# Shaping a minibinder for GrpE, swap by swap

The target was protein GrpE from Lactobacillales.

Target sequence: MSEEVLHEKVSYIVDKVEDIESLITRRLLEDKAKNSLIEELKQYLIYRQDLDKGEKFAPFMKQILQVIDRIESSEEKSDLLISIAEELLQILSMNGLQVIDNSGMIDPSMHEVVNTVAVTDEQSENNIVEVLQKGYLLNNRVLRPSKVIIAK

Starting binder: SEEERELRRRIREIMEGLSPETRRQAEEMRRFVEAQGGPARRKPLRILLMLVFAMAAMERQRRS

Structure prediction before any mutation:
Amino acid sequence: MSEEVLHEKVSYIVDKVEDIESLITRRLLEDKAKNSLIEELKQYLIYRQDLDKGEKFAPFMKQILQVIDRIESSEEKSDLLISIAEELLQILSMNGLQVIDNSGMIDPSMHEVVNTVAVTDEQSENNIVEVLQKGYLLNNRVLRPSKVIIAK
Amino acid sequence: SEEERELRRRIREIMEGLSPETRRQAEEMRRFVEAQGGPARRKPLRILLMLVFAMAAMERQRRS
């Protein structure tokens, strides 16, 4: 496939994503009169989650997180992929998801050590040096721990 | 509604271009979204559209 045909296909896809983003944004603005219904739906979803389960909804959240993980691990992320990951995380945060704090020293209840590196003058022993995969809380319970490298 | 039908059509178009492994994951997510009842289904469909688009974009990067 020639470089010109590939460039046209990429340009077409970018235009389509921009159209979708514009549609979503415009629809949210036009739904101002329905803001109270959106708030009622959020309360209903919270209520259903309390009754049924994080069990049922958690697998869907985990699948969304897998997509976010792949975007974040990609070496060259387009601005659009970054924007999609940010919007997905915002939506998940509104539904009780929180990113585990990975600054400072390891907390074994929230972090999984997968490797170590030698302590340097600038690092304290057991400090988190690198985050290989972000961990998350759902409604203040660990959904999955962060995978980290620590100083030893 | 007409917007829901258009969202579903767009999602299906993107899913048809996915690899078999990625399409299975996207189909599992689609089935979950469709099983949820309620008056505001457009937001879950928009989330699914963003997901399948990101999957397709990343597959194109990996193949190039």
């Amino acid at each position: 496939m020639s470089e010109e045909v590939l460039h046209e296909k990429v340009s077409y896809i970018v235009d389509k994503v921009e159209d979708i983003e514009s549609l979503i944004t415009r629809r949210l603005l036009e739904d101002k009169a329905k803001n109270s219904l959106i708030e009622e739906l959020k309360q209903y979803l919270i209520y259903r989650q309390d009754l049924d389960k994080g069990e049922k909804f958690a697998p869907f959240m985990k699948q969304i997180l897998q997509v976010i993980d792949r975007i974040e691990s990609s070496e060259e992320k387009s601005d659009l992929l970054i924007s999609i990951a940010e919007e997905l995380l915002q939506i998940l945060s509104m539904n009780g998801l929180q990113v585990i704090d990975n600054s400072g020293m390891i907390d074994p209840s929230m972090h999984e050590v997968v490797n170590t590196v030698a302590v340097t003058d600038e690092q304290s022993e057991n400090n988190i040096v690198e985050v290989l995969q972000k961990g998350y809380l759902l409604n203040n319970r660990v959904l999955r721990p962060s995978k980290v490298i620590i100083a030893k | 509604s007409e917007e829901e039908r258009e969202l579903r059509r767009r999602i299906r178009e993107i899913m048809e271009g996915l690899s078999p492994e990625t399409r299975r994951q996207a189909e599992e997510m689609r089935r979950f979204v469709e099983a949820q009842g309620g008056p505001a289904r457009r937001k879950p469909l928009r989330i699914l559209l963003m997901l399948v688009f990101a999957m397709a974009a990343m597959e194109r990067q990996r193949r190039s």

The structures and outcomes described here are a model's predictions, plausible but never measured.

## Where helices 2 and 3 meet GrpE

The first variant made the swap F32I in the binder's helix 2 and was predicted to grip GrpE more loosely than the starting design. Phe32 had rested against the target's Phe57 and Phe60, and with isoleucine there, the model could not place the binder reliably. A flat ring probably suited those aromatic neighbors better than a short, branched chain.

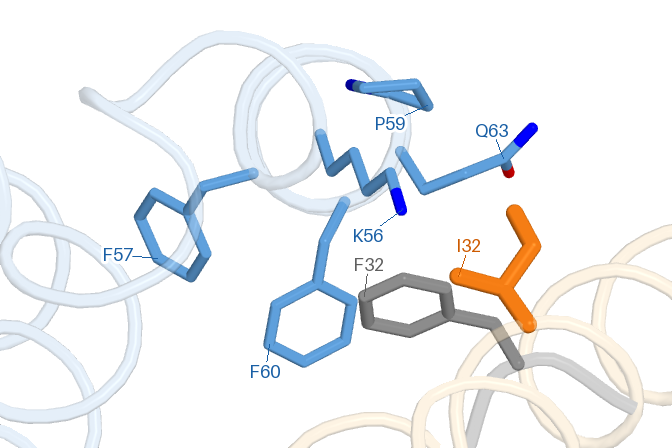
F32I near GrpE's Phe57 and Phe60, with the old side chain in gray, the new one in orange and target residues in blue. Dashes in these pictures mark polar contacts in a single prediction; the text goes by what most predictions agree on, which may be fewer bonds.

L51A, in helix 3, improved predicted affinity, and this variant became the working design. Leu51 had pressed against the target's Ile64 and Val67, whereas alanine only grazed them, and the binder shifted its position. Giving up greasy contact often costs something, but here the smaller side chain may have let the surrounding helix settle more comfortably.

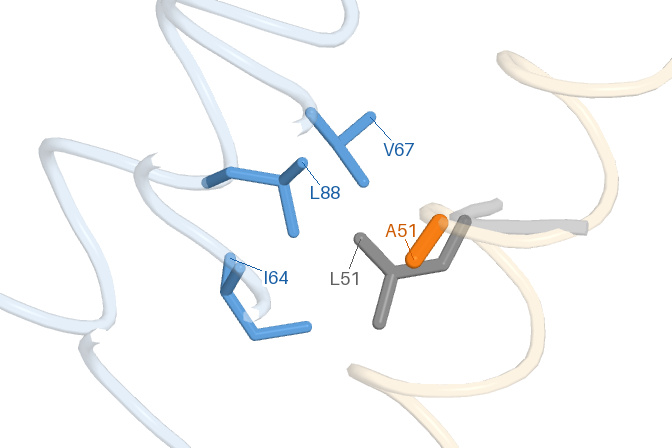
L51A beside the target's Ile64, Val67 and Leu88.

The combined effect of V33L, L48K and F53Y on modelled binding was severely detrimental. In helix 2, Val33 had touched GrpE's Phe60. In helix 3, Phe53 had covered the target's Leu80 and Ile84, while Leu48 had no regular partner. No dependable complex emerged, so the extra bulk, the new charge and the added hydroxyl all remained suspects.

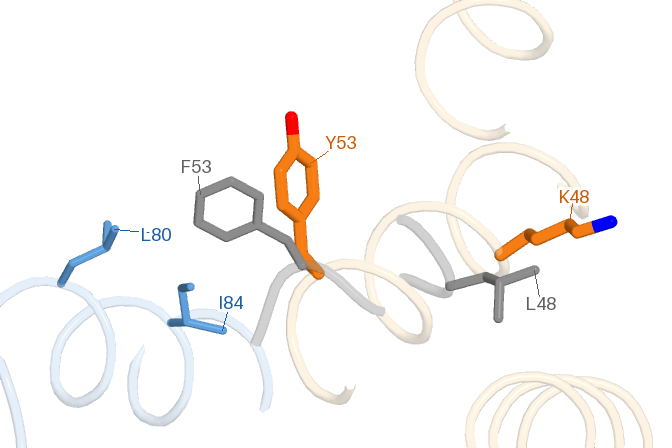
F53Y and L48K laid onto the earlier pose, with GrpE's Leu80 and Ile84.

Once A51F and M55F were made in helix 3, the binder was expected to hold far more loosely than the working design. Ala51 and Met55 had both faced the target's Val67, and the variant's position was uncertain. Putting large rings a helical turn apart probably crowded this stretch, though neither swap was tested alone.

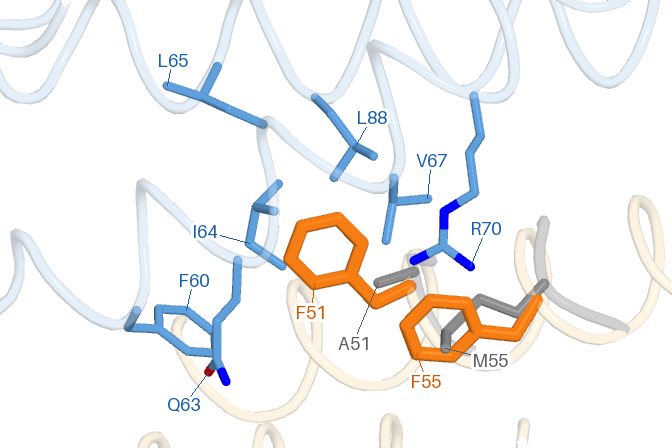
A51F and M55F overlaid on the earlier pose, near the target's Phe60, Ile64, Val67 and Arg70.

## Polar contacts at the rim

Q61L, near the end of helix 3, weakened computed affinity. Gln61 had formed a hydrogen bond to the backbone of Glu76, in a GrpE loop. Leucine's side chain cannot make that bond, and it merely brushed the target's Glu76 and Leu81. The binder moved, bringing its Ile14 against GrpE's Ile20 and its Lys43 against GrpE's Glu40 and Leu41. Meanwhile its Met50 and Ala54 lost the target's Glu87 and Ile84, respectively. The hydrogen bond may have helped keep helix 3 aligned.

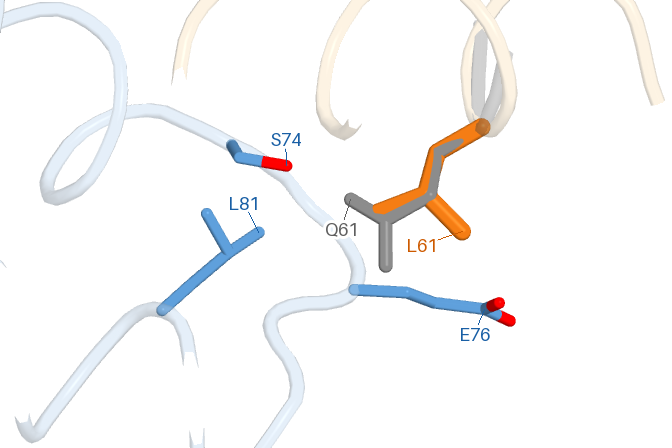
Q61L near GrpE's Ser74, Glu76 and Leu81, with the old binder laid onto the new pose.

Pairing E28M in helix 2 with K43S in helix 3 had a detrimental effect on predicted binding. Glu28 had lain against the target's Gln63 and hydrogen-bonded to it, but methionine kept only a faint contact. Serine lost the light touch that Lys43 had on GrpE's Asn95, and the binder shifted. The missing hydrogen bond was a plausible cause, although either swap could have contributed.

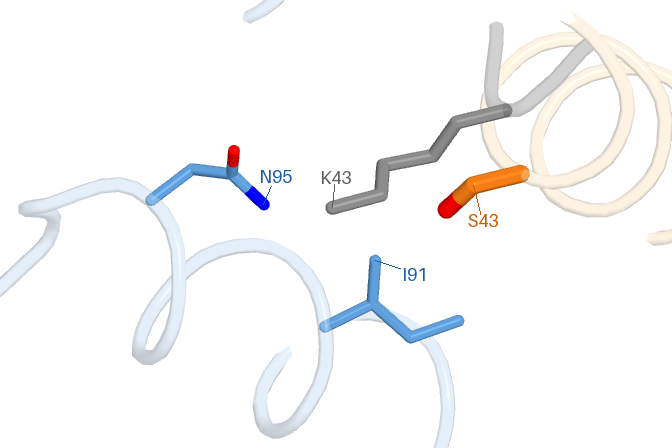
K43S with the target's Ile91 and Asn95.

## Around GrpE's Phe60 and Ile64

With M29L in helix 2, the modelled grip was far looser than the working design's. Met29 had nestled against the target's Phe60 and Gln63, and the leucine variant found no convincing fit. Both side chains are hydrophobic and similar in size, which suggested that shape mattered: methionine is slender and flexible, and can bend into spaces that a forked leucine cannot.

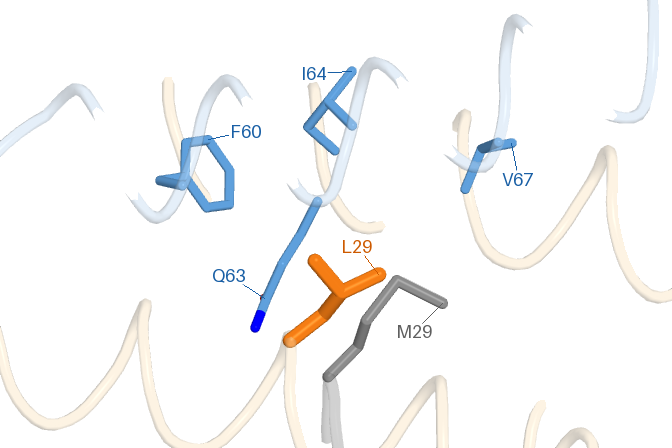
M29L among GrpE's Phe60, Gln63, Ile64 and Val67.

M29F and I47F together sharply weakened predicted affinity. Like Met29, Ile47 in helix 3 had leaned on the target's Phe60, and it also reached the target's Ile64 and Ile91. The model gave no trustworthy arrangement for this variant. Rigid rings may have been too bulky where the binder's helices converged on GrpE.

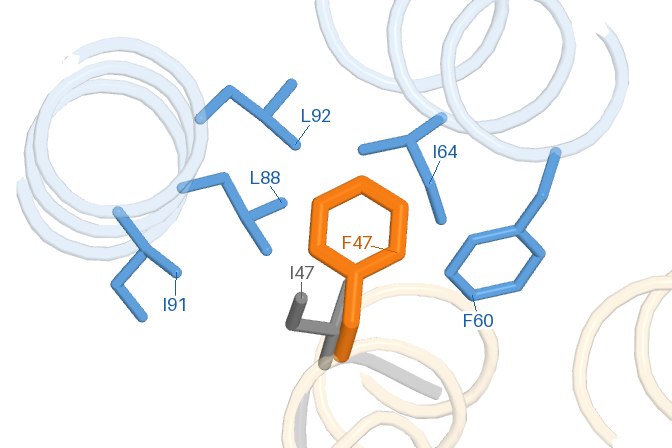
I47F laid onto the earlier pose, beside the target's Phe60, Ile64 and Ile91.

The effect of L48A, M50S and Q61N, all in helix 3, was strongly unfavorable for computed binding, and the binder's placement became unclear. Leu48 had made no lasting contact, but Met50 had lain against GrpE's Glu87 and Leu88, and Gln61 had bonded to its Glu76 backbone. Serine offers little hydrophobic surface and asparagine has less reach than glutamine, so either might have undone a useful contact.

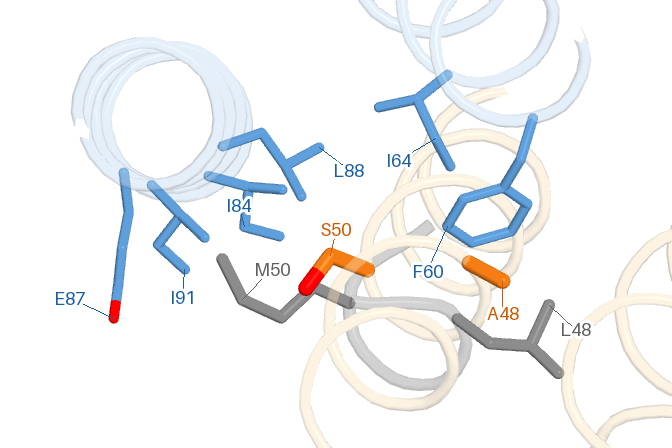
M50S and L48A overlaid on the earlier pose, with GrpE's Ile84, Glu87, Leu88 and Ile91.

After E28N, F32H and Q61N, the binder was predicted to grip much more loosely than the working design. These swaps changed the partners of the target's Gln63, its Phe57 and Phe60, and its Glu76 backbone, respectively. With no reliable structure to inspect, shortened polar side chains and a more polar ring were only possible explanations.

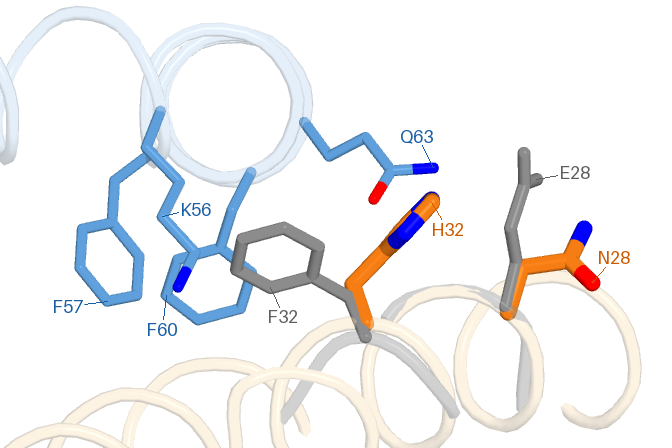
F32H and E28N laid onto the earlier pose, near the target's Phe57, Phe60 and Gln63.

Q36M, in the loop after helix 2, combined with A51L to lower expected affinity. Gln36 had hydrogen-bonded to GrpE's Lys56 and touched its Phe57. Methionine kept the latter contact and added the target's Phe60, but lost the bond. The restored Leu51 pressed on GrpE's Phe60, Ile64 and Val67. More hydrophobic contact thus did not guarantee a better design, and the result fitted a preference for alanine at binder position 51, though the lost bond may also have mattered.

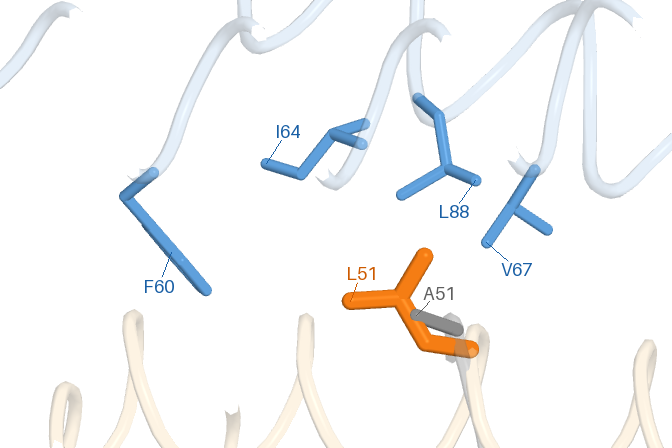
A51L beside GrpE's Phe60, Ile64, Val67 and Leu88.

## Along the face of helix 3

The effect of M50W on predicted binding was highly detrimental. Met50 had fitted against the target's Glu87 and Leu88, while the tryptophan variant could not be positioned with any certainty. Its broad, rigid double ring was probably too large for the gap between the helices.

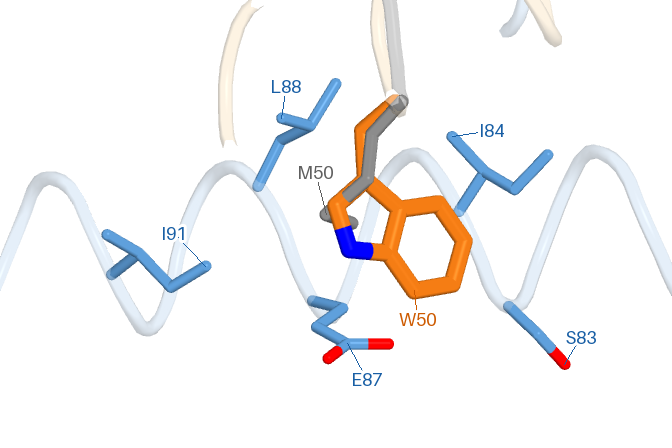
M50W overlaid on the earlier pose, near the target's Ile84, Glu87 and Leu88.

Once E34M, M50L and M58L were made, the binder was expected to grip more tightly, and all three swaps joined L51A in the working design. Met34, in helix 2, had no consistent target contact, just like the glutamate before it. Leu50 retained GrpE's Glu87 and Leu88, and Leu58 retained its Arg70, Ile71 and Leu81. The binder's Gln61 also gained a hydrogen bond to the target's Ser74. Leucine may have filled the same spaces with less flexibility to lose on binding, but no single swap could be credited.

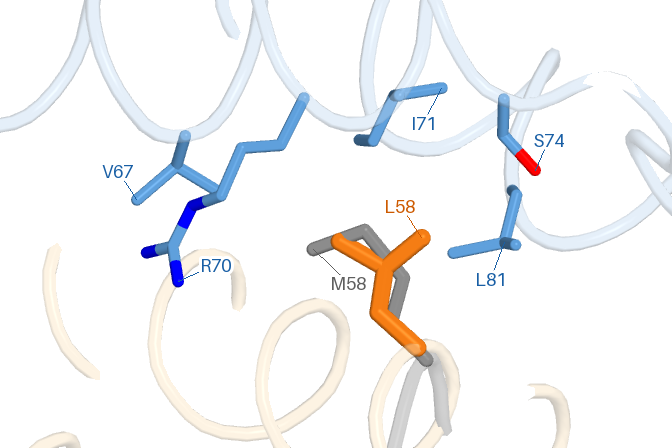
M58L among GrpE's Arg70, Ile71, Ser74 and Leu81.

I47K, A57K and L58Q greatly weakened modelled affinity and left the binder without a well-defined position. Ile47 had sat among the target's Phe60, Ile64 and Ile91, while Ala57 and Leu58 both met the target's Leu81. Burying charged or polar groups against such surfaces strips away their water without supplying new partners, which likely contributed here.

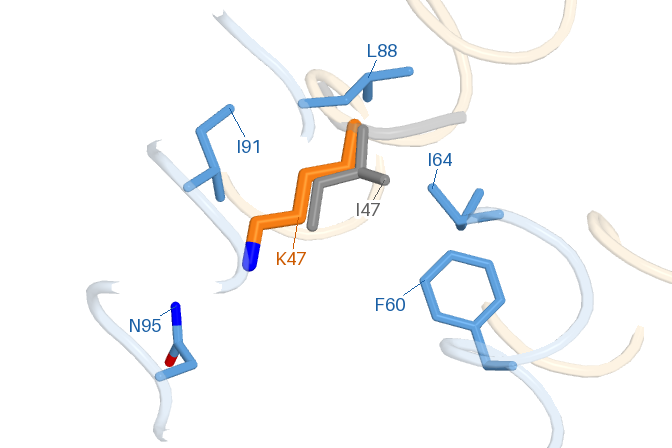
I47K laid onto the earlier pose, with the target's Phe60, Ile64 and Ile91.

## Helix 2 opposite GrpE's Gln63 and Arg70

The joint effect of Q25R, E28S and F32Q on computed binding was very unfavorable. Gln25 had hydrogen-bonded to GrpE's Gln66 and Arg70, whereas arginine put a positive charge close to that same Arg70. Ser28 kept a bond to the target's Gln63. Gln32 lost GrpE's Phe57, but touched its Pro59 and Phe60 and bonded to its Gln63 and Phe60 backbone. The binder's Met29 also reached the target's Ile64. Charge repulsion and the missing aromatic ring probably outweighed these additions.

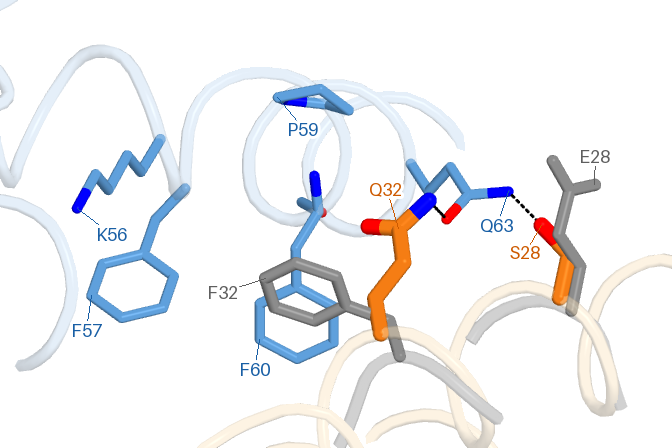
F32Q and E28S near GrpE's Phe57, Pro59, Phe60 and Gln63.

## Helix 3 opposite GrpE's Leu81 and Ile84

With L58I, the predicted grip was looser than the working design's. Isoleucine met the same target residues as leucine, Arg70, Ile71 and Leu81, and the binder's Ala54 even gained contact with that Ile71. The contacts did not explain the decline, although isoleucine's branch next to the backbone generally suits a helix less well.

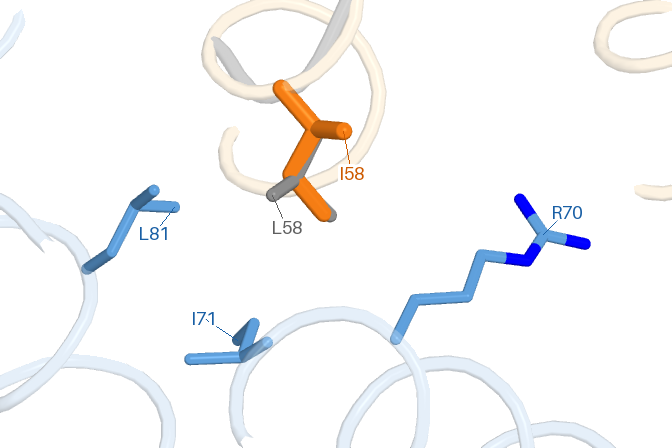
L58I beside the target's Arg70, Ile71 and Leu81, with the old binder laid onto the new pose.

P44A and F53I improved computed affinity, and both entered the working design. Ala44 touched GrpE's Phe60, as proline had. Ile53 stayed against the target's Ile84 but gave up its Leu80, and the binder's Lys43 gained a hydrogen bond to GrpE's Asn95. Removing proline may have relaxed the start of helix 3, or isoleucine may have fitted more neatly. The two swaps were never separated.

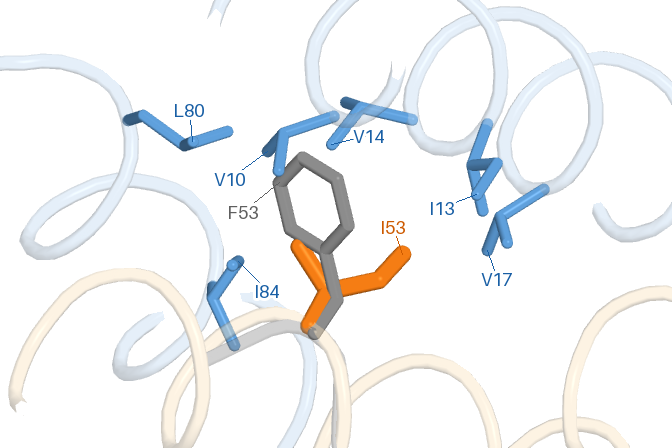
F53I with GrpE's Val10, Ile13, Val14, Val17, Leu80 and Ile84, showing the old binder laid onto the new pose.

The effect of L50V, A51I and I53M on predicted binding was severely detrimental. Leu50 had spanned the target's Ile84, Glu87 and Leu88, Ile53 had shared that Ile84, and Ala51 had skimmed the target's Ile64 and Val67. The model could not settle on a complex. Valine may have fallen short and isoleucine may have crowded binder position 51, while methionine's part remained unknown.

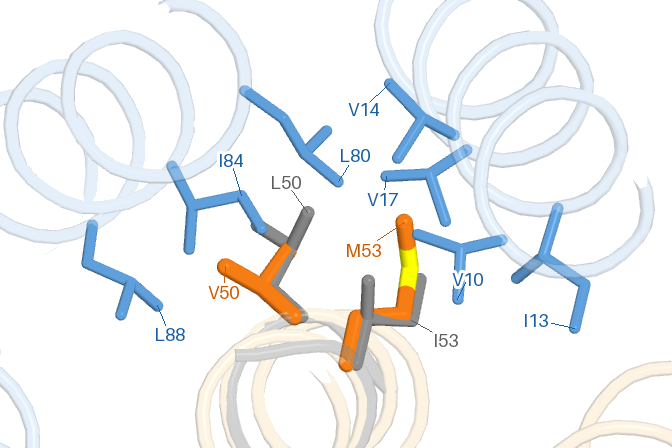
L50V and I53M overlaid on the earlier pose, near the target's Leu80, Ile84 and Leu88.

## The whole interface

The best design carried E34M, P44A, M50L, L51A, F53I and M58L, and it was predicted to bind far better than the starting design.

Final binder: SEEERELRRRIREIMEGLSPETRRQAEEMRRFVMAQGGPARRKALRILLLAVIAMAALERQRRS

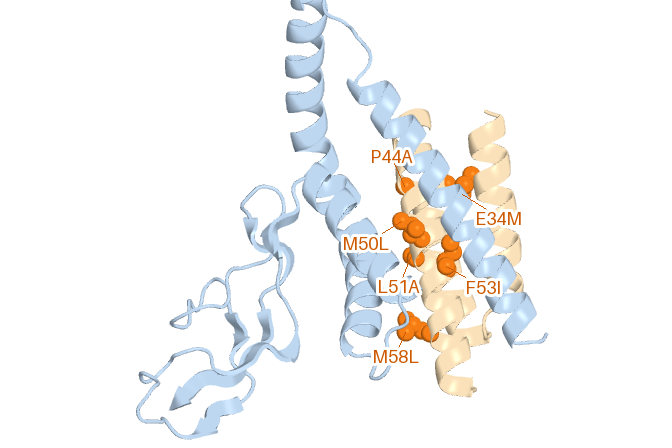
The final complex, with GrpE in pale blue, the binder in pale orange and the side chains that differ from the start as orange spheres.

The predictions favored a closely fitted hydrophobic face spread across helices 2 and 3. Around GrpE's Phe57 and Phe60, that meant an aromatic Phe32 and a flexible Met29 on the binder, supported by its Val33, Ala44 and Ile47. Farther along helix 3, they favored a small alanine at position 51 and leucine over isoleucine at 58. Leu50 and Ile53 covered the target's Ile84, though each arrived alongside other swaps.

At the rim, the favored binder kept polar side chains long enough to reach their partners: Gln25 for GrpE's Arg70, Lys43 for its Asn95, and Gln61 for its Ser74 and Glu76 backbone. Of these binder residues, only Gln61 was tested alone.

The clearest things to avoid in the binder were leucine at 29, 51 or 61, isoleucine at 32 or 58, and tryptophan at 50. With less certainty, since the swaps came in groups, the predictions also argued against extra rings in the middle of the interface, polar or charged groups on the hydrophobic face, and a positive charge beside GrpE's Arg70.